# A helical minibinder against a Helicobacter DUF177 protein

A tyrosine near the end of the target chain marked one edge of the site, ringed by side chains from both helices of a 63-residue minibinder. The target was a DUF177 domain-containing protein from Helicobacter. All structures and outcomes described here were predicted by a model, and none was measured.

Target sequence: MKLEMRKIASNVPKKISLEYEGVSLEGEVVRLNGKIFRLNARIKGELMLVCSLSGKEFKRQIDEPLVLHVSDGVWDMQSQSLGFDNLDVIESFNGFIDLSEILRSEVESIKLDYHYTD

Starting binder: QDFFSQFTPTDFFFIYRRFIKRKKNLLKNGKLTEKQKAHFAENEAKYLILYLMYKIYRAEKRQ

A model of the two together, with the target as the first chain:
Amino acid sequence: MKLEMRKIASNVPKKISLEYEGVSLEGEVVRLNGKIFRLNARIKGELMLVCSLSGKEFKRQIDEPLVLHVSDGVWDMQSQSLGFDNLDVIESFNGFIDLSEILRSEVESIKLDYHYTD
Amino acid sequence: QDFFSQFTPTDFFFIYRRFIKRKKNLLKNGKLTEKQKAHFAENEAKYLILYLMYKIYRAEKRQ
């Protein structure tokens, strides 16, 4: 699922819902200005993960917010006019917000993170 | 090699972002055992390399 940036009007939230490997991304994308978009969503689902200490597989319920800004092209992070740091904004150079790629990359980042069973 | 070749530049961004958020939470809460802390520290350099690779990619795209 890709959203074309030029078709997202100011003050008209674009509702989004998609799924990847049993994990859903649901929320909305809004245009904040001529360059910046905000994805405000939740990631929910169940993943088979590996315990970082034992190597054993286990299932974990995922339920976390995803708040991410997408820039149409270059973002000057040093401006701080919107209060964002380097990890709050990702740049897009093709005029699209690739929601499928974002969700896939978030799921992979969860799998690569440290997981411990109690 | 195989570790880095499996990821896209978008993956580099999200992996490092999650690691940094995790690190900040650990510093505040201190809930990990000493064994868990050691495992975290052993892998930190790998995540820094991912972020450096993302920065190189971003610099190339900005040109």

The binder's first helix lay across a hydrophobic patch bordered by acidic residues, while its second stretched from target Tyr114 to Phe93. Each round mutated the running best, and only improvements were carried forward. Residues numbered above 63 are the target's, and the rest are the binder's unless stated otherwise.

## Around target Leu87 and Ile90

In round 1, where p.Ile20Leu, p.Lys35Thr and p.Glu44Asp were made, predicted affinity slipped. Leu20 rested against target Leu87 as isoleucine had, and the other two positions were peripheral. Arg17 exchanged its salt bridge with target Glu106 for one with Asp88, but no clear cause emerged.

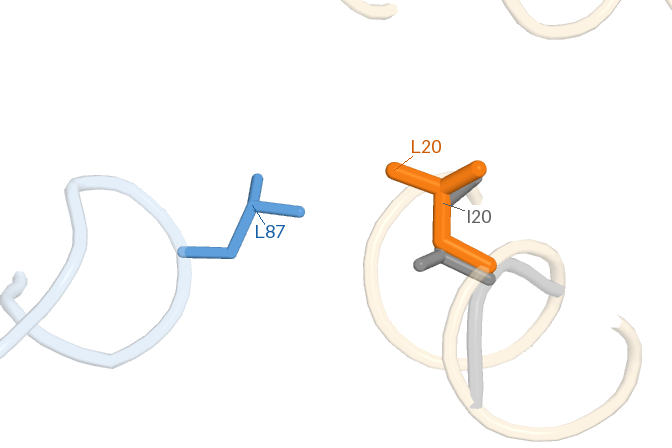
Mutation p.Ile20Leu beside target Leu87, with the old side chain gray, the new one orange and the target blue. Only one of the repeated predictions is pictured each time, with dashes for its possible hydrogen bonds; the text goes by what most predictions agree on, which may be fewer bonds.

Relative to the running best, p.Thr10Leu, p.Gln36Met and p.His39Trp in round 2 were predicted to favor complex formation. Thr10 had hydrogen-bonded to target Glu101, whereas Leu10 nestled among Ile90, Glu101, Ile102 and Ser105, plausibly burying more nonpolar surface. Met36 and Trp39 both leaned on target Tyr114. Credit could not be divided, and all three were carried forward.

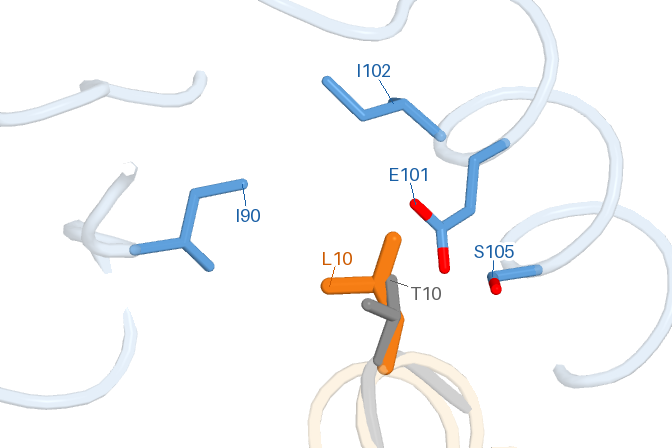
Mutation p.Thr10Leu among target Ile90, Glu101, Ile102 and Ser105.

Round 3 brought p.Phe13Val, p.Lys61Ile and p.Arg62Trp: computed binding went down. Phe13 had covered target Leu68, Leu87 and Ile90, a surface the short valine hardly reached. Ile61 lost touch with target Phe93. Trp62 kept that neighbor but gave up the arginine's salt bridge to Glu91 and hydrogen bond to the Trp75 backbone.

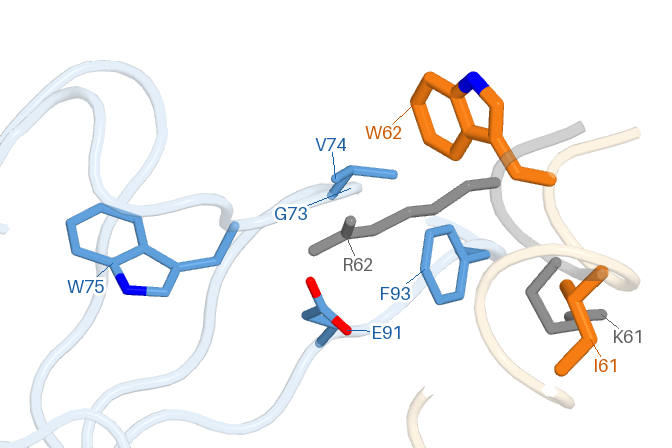
Mutations p.Arg62Trp and p.Lys61Ile near target Val74, Trp75, Glu91 and Phe93.

With p.Phe3Trp, p.Arg17Lys and p.Arg62Val in round 4, modelled affinity fell. Lys17 still bonded to the backbone of target Leu87 but missed the Val67 backbone and Glu106, perhaps because an amine cannot span as many partners as a guanidinium group. Val62 retained only nonpolar contacts, and Trp3 stayed on target Leu112.

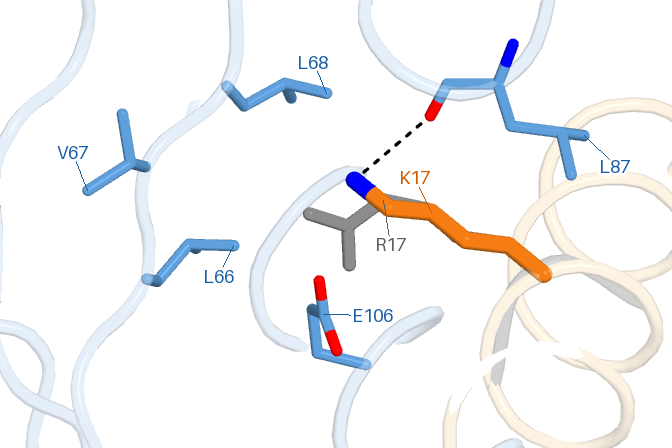
Mutation p.Arg17Lys near target Val67, Leu87 and Glu106.

## Along the target helix from Glu101 to Leu112

Against the running best, p.Leu10Phe, p.Asp11Asn and p.Tyr54Glu in round 5 seemed to disfavor the modelled complex. Of the leucine's partners, Phe10 kept only target Ile90, suggesting that a rigid ring fitted poorly. Neutral Asn11 lost the salt bridge to target Arg104, while position 54 had only grazed the target to begin with.

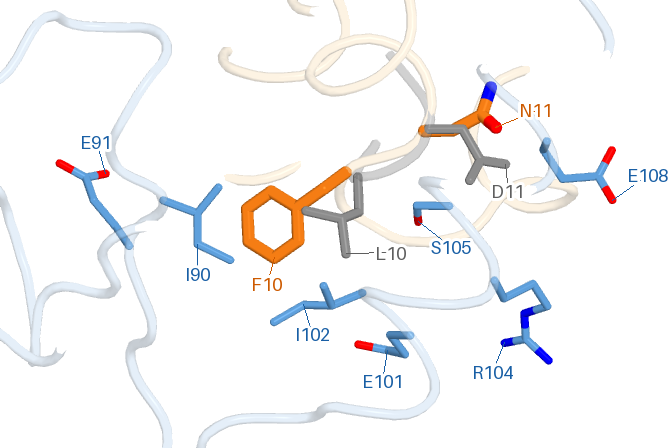
Mutations p.Leu10Phe and p.Asp11Asn near target Ile90, Ile102, Arg104 and Ser105.

Round 6 combined p.Phe14Ile, p.Arg18Val and p.Ile20Val: predicted binding dropped sharply, and the binder could not be placed reliably. Phe14 had sat among target Leu68, Ile102, Ser105 and Glu106, and Arg18 had paired with Glu64 and Glu106. The smaller, beta-branched replacements probably sacrificed packing and charge pairing, and such residues also tend to suit helices less well.

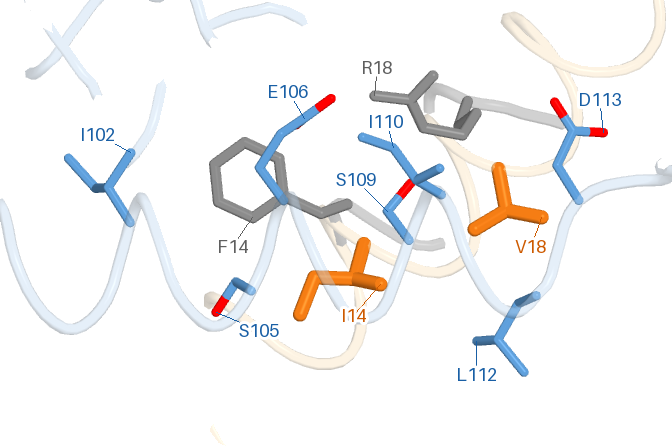
Mutations p.Arg18Val and p.Phe14Ile near target Ile102, Glu106, Ser109 and Asp113.

When round 7 introduced p.Phe7Tyr, p.Trp39Phe and p.Arg62Glu, expected affinity declined. Glu62 still touched target Val74 and Phe93, but an acid could not replace arginine as the partner of Glu91. Phe39 kept target Tyr114 and lost Asp113, while Tyr7 preserved the contact with Leu112.

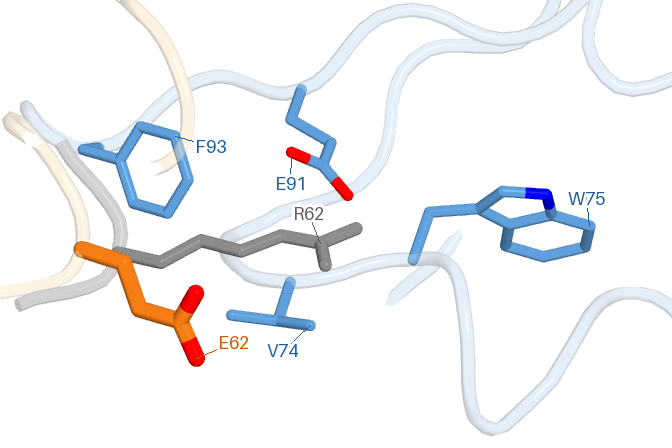
Mutation p.Arg62Glu near target Val74, Trp75, Glu91 and Phe93.

Compared with the running best, p.Phe3Ile, p.Phe7Val and p.Phe14Tyr in round 8 were predicted to disfavor association strongly. Both loop phenylalanines had lain against target Leu112, and neither smaller replacement held on. Tyr14 kept its neighbors, but Leu10 lost most of its own. The uncovered Leu112 or the added hydroxyl could have contributed.

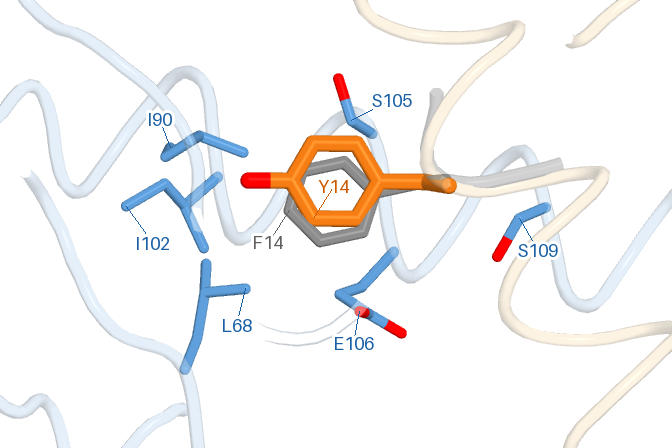
Mutation p.Phe14Tyr among target Leu68, Ile102, Ser105 and Glu106.

Round 9 tested p.Asp11Glu, p.Lys37Arg and p.Trp39Phe: computed binding stayed about level. Glu11 maintained the salt bridge to target Arg104 and extended to Glu108, Phe39 again lost Asp113, and position 37 remained off the interface. These conservative changes were either tolerated or offset one another.

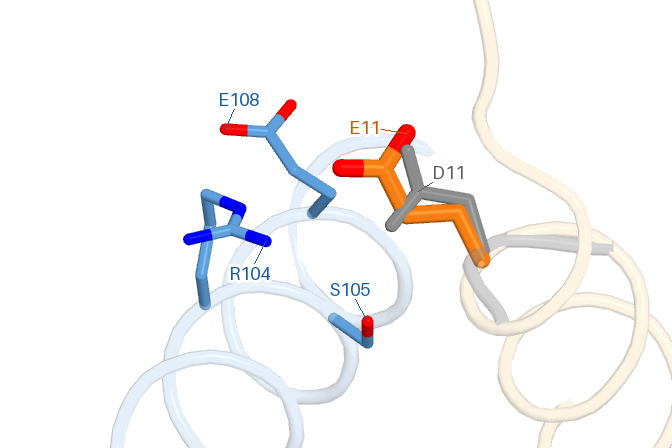
Mutation p.Asp11Glu beside target Arg104, Ser105 and Glu108.

Where p.Asp11Val, p.Phe13Trp and p.Arg62Leu were made, in round 10, predicted affinity fell steeply. Val11 and Leu62 still touched the target but forfeited the salt bridges to Arg104 and Glu91. Trp13 gained a hydrogen bond to the target's Asn86 backbone and lost Leu68. Nonpolar contact appeared a poor substitute for the ion pairs, though the larger ring might also have mattered.

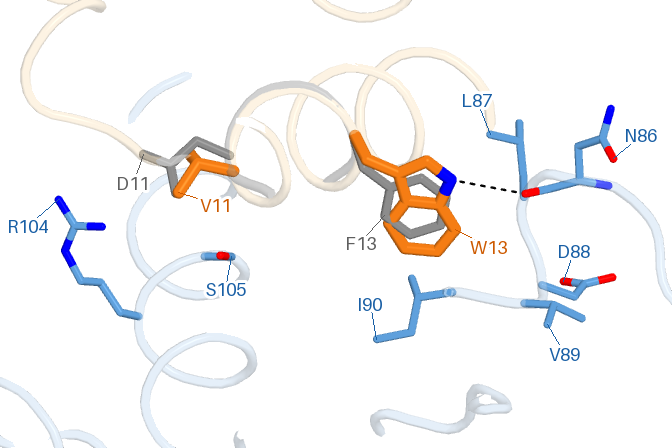
Mutations p.Phe13Trp and p.Asp11Val near target Asn86, Leu87, Ile90 and Arg104.

Relative to the running best, p.Arg18Val, p.Lys35Ile and p.Arg62Leu in round 11 greatly disfavored the computed complex, leaving its arrangement uncertain. Besides its ion pairs, Arg18 had hydrogen-bonded to target Ser109 and lain along Ile110 and Asp113. Valine lacks both the charge and the reach, and its presence here and in round 6 implicated position 18 without isolating it.

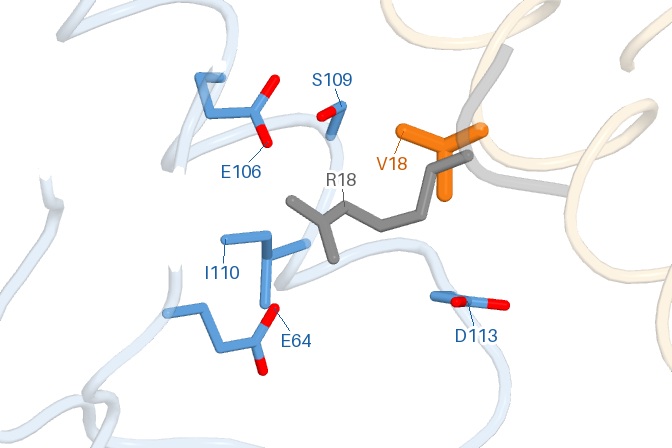
Mutation p.Arg18Val near target Glu64, Glu106, Ser109 and Asp113.

Round 12 introduced p.Phe13Val, p.Phe14Pro and p.Lys21Tyr: modelled binding went far down, with no dependable placement of the binder. The adjacent rings covering the hydrophobic patch were gone, as was the charge that had paired Lys21 with target Asp88. Proline, which lacks a backbone amide hydrogen, may also have distorted the first helix.

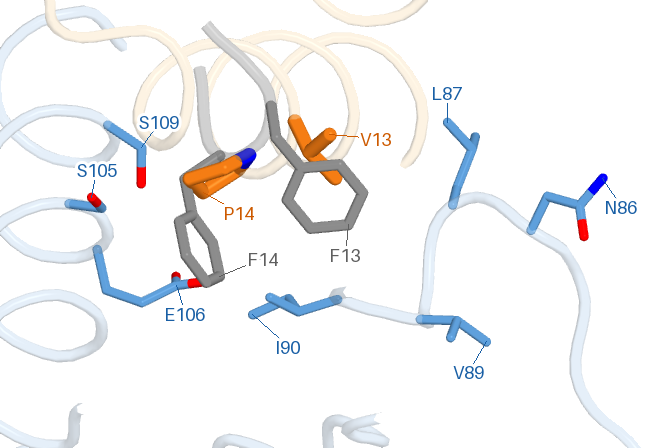
Mutations p.Phe14Pro and p.Phe13Val near target Leu87, Ile90, Ser105 and Glu106.

With p.Asp11Glu, p.Asn25Ala and p.Tyr47Ala in round 13, predicted affinity climbed, and all three were carried forward. Glu11 again bridged to target Arg104 while lying against Ser105 and Glu108, and Arg18 added a salt bridge to Asp113. Neither alanine made lasting contact, and Tyr47's hydrogen bond to the target's Leu112 backbone disappeared. Round 9 had gained the same contacts without benefit, so they alone did not explain the improvement.

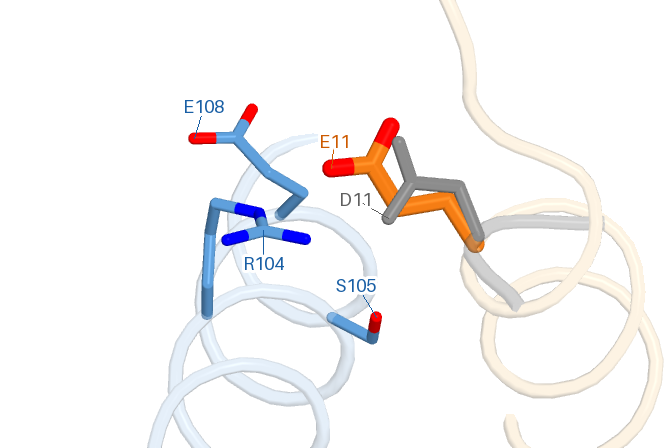
Mutation p.Asp11Glu with target Arg104, Ser105 and Glu108.

## The acidic border and its neighbors

Against the new running best, p.Arg17Glu, p.Tyr51Arg and p.Arg62Ala in round 14 were predicted to hinder association severely. Arg17 had hydrogen-bonded to the target backbone at Val67 and Leu87. Glu17 lost those bonds and put a negative charge near Asp88, where repulsion was likely. Ala62 surrendered the salt bridge to target Glu91, while Arg51 remained against Leu87.

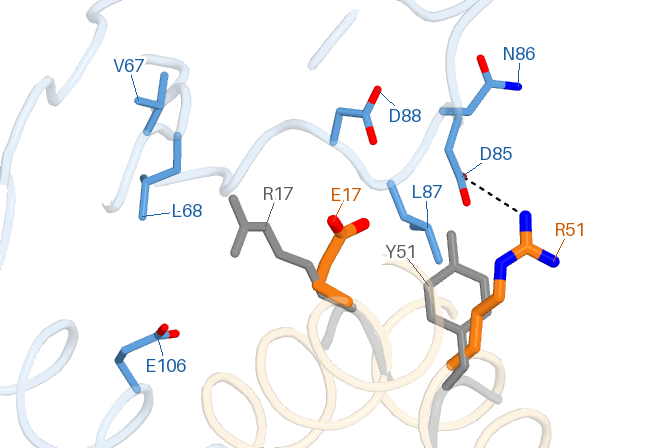
Mutations p.Arg17Glu and p.Tyr51Arg near target Val67, Leu87 and Asp88.

Round 15 joined p.Phe14Lys, p.Arg18Thr and p.Arg22Leu: expected binding plunged, and no trustworthy bound structure emerged. Arg18 had paired with target Glu64, Glu106 and Asp113, and Arg22 with Asp113. Removing both charges presumably left those acids unpartnered, while lysine brought a charge to a site previously filled by a nonpolar ring.

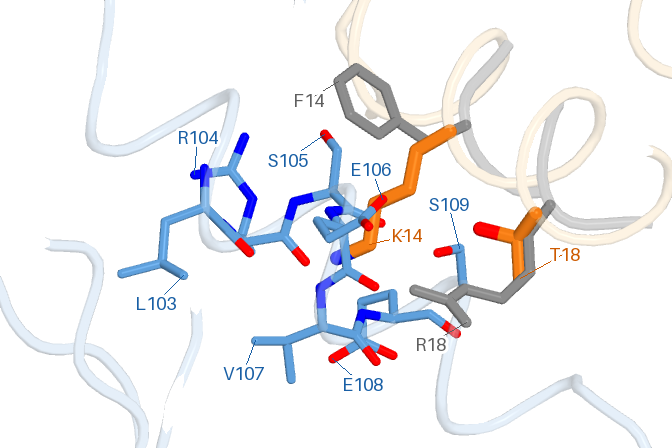
Mutations p.Phe14Lys and p.Arg18Thr, overlaid on the earlier design's pose, near target Ser105, Glu106 and Ser109.

Where round 16 made p.Glu34Pro, p.Tyr57Trp and p.Arg58Leu, computed affinity was essentially preserved. Positions 34 and 57 had no persistent target contact before or after. Arg58 had rested on target Glu91 without a salt bridge, and leucine kept that contact and added Phe93, suggesting that the charge was dispensable.

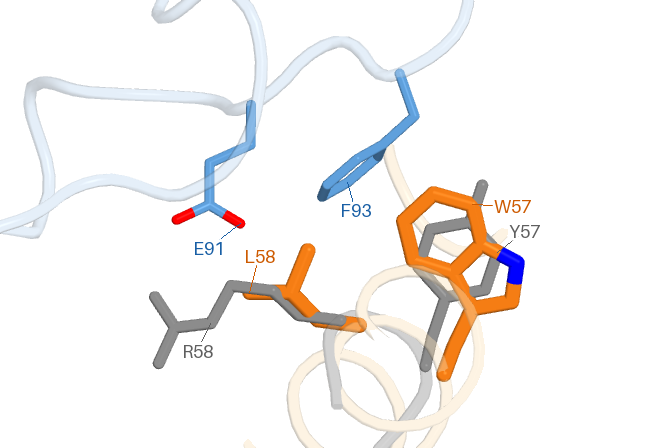
Mutations p.Arg58Leu and p.Tyr57Trp with target Glu91 and Phe93.

Compared with the running best, p.Phe13Val, p.Lys35Arg and p.Arg62Tyr in round 17 strongly disfavored the modelled complex. Val13 no longer reached target Leu87 or Ile90, and Tyr62 kept Val74 but lost Phe93 and Glu91. Firmer contact between Arg35 and the target's Leu53 apparently did not compensate.

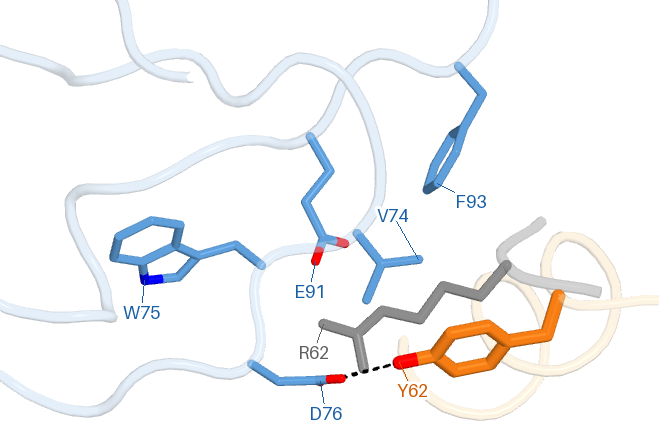
Mutation p.Arg62Tyr near target Val74, Glu91 and Phe93.

Round 18 brought p.Phe7Ile, p.Arg22Tyr and p.Lys61Leu: predicted binding fell heavily, and the binder's position was left unresolved. The original residues had engaged target Leu112, Asp113 and Phe93, respectively. Tyrosine could not reproduce the salt bridge to Asp113, but any of the three changes might have been responsible.

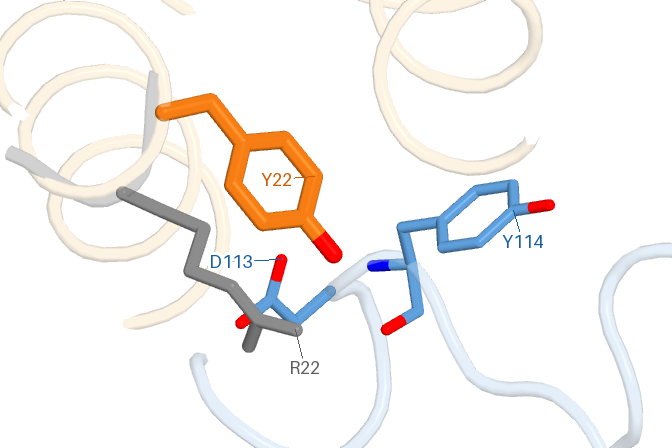
Mutation p.Arg22Tyr, overlaid on the earlier design's pose, beside target Asp113 and Tyr114.

With p.Leu10Ala, p.Glu11Gln and p.Arg58Asn in round 19, modelled affinity slipped. Ala10 touched only target Glu101, abandoning Ile90, Ile102 and Ser105, and neutral Gln11 lost the ion pair with Arg104. These losses seemed to outweigh a new hydrogen bond from Asn58 to target Glu91.

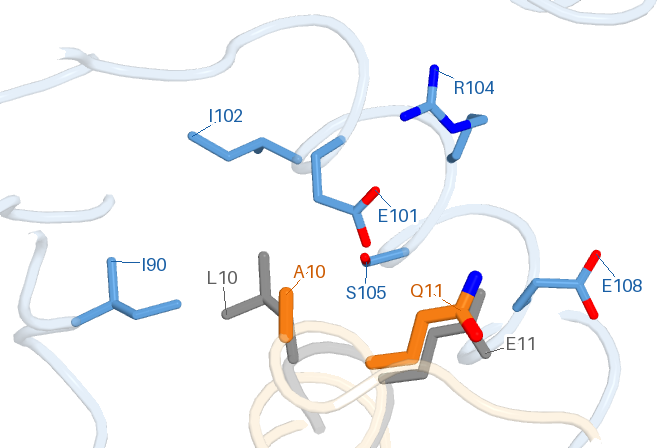
Mutations p.Leu10Ala and p.Glu11Gln near target Ile90, Glu101, Ile102 and Arg104.

## The whole interface

The best design came from round 13 and was predicted to bind far better than the starting binder. It carried p.Thr10Leu, p.Asp11Glu, p.Asn25Ala, p.Gln36Met, p.His39Trp and p.Tyr47Ala, and its interface was modelled with confidence.

Final binder: QDFFSQFTPLEFFFIYRRFIKRKKALLKNGKLTEKMKAWFAENEAKALILYLMYKIYRAEKRQ

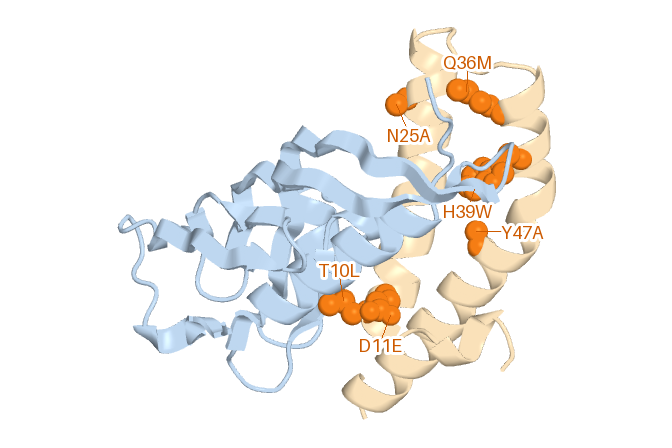
The final complex, with the target pale blue, the binder pale orange and side chains differing from the start as orange spheres.

Because mutations always came in groups, the preference at each position remained an inference. The predictions favored a first helix with a hydrophobic center: leucine at 10 and phenylalanines at 13 and 14, covering target Leu68, Leu87, Ile90 and Ile102. Around it they favored an acid at 11 for target Arg104, arginine at 17 for the Val67 and Leu87 backbone, and arginines at 18 and 22 facing Glu64, Glu106 and Asp113. At the edges they favored Phe7 on target Leu112, Met36 and an aromatic residue at 39 against Tyr114, and Arg62 beside Glu91.

Binder positions 25, 34, 37, 47, 57 and 58 accommodated change in at least one combination. The predictions argued against shrinking the central rings, placing proline among them, giving position 10 a much smaller or an aromatic side chain, and removing or reversing the charges at 11, 17, 18, 22 and 62.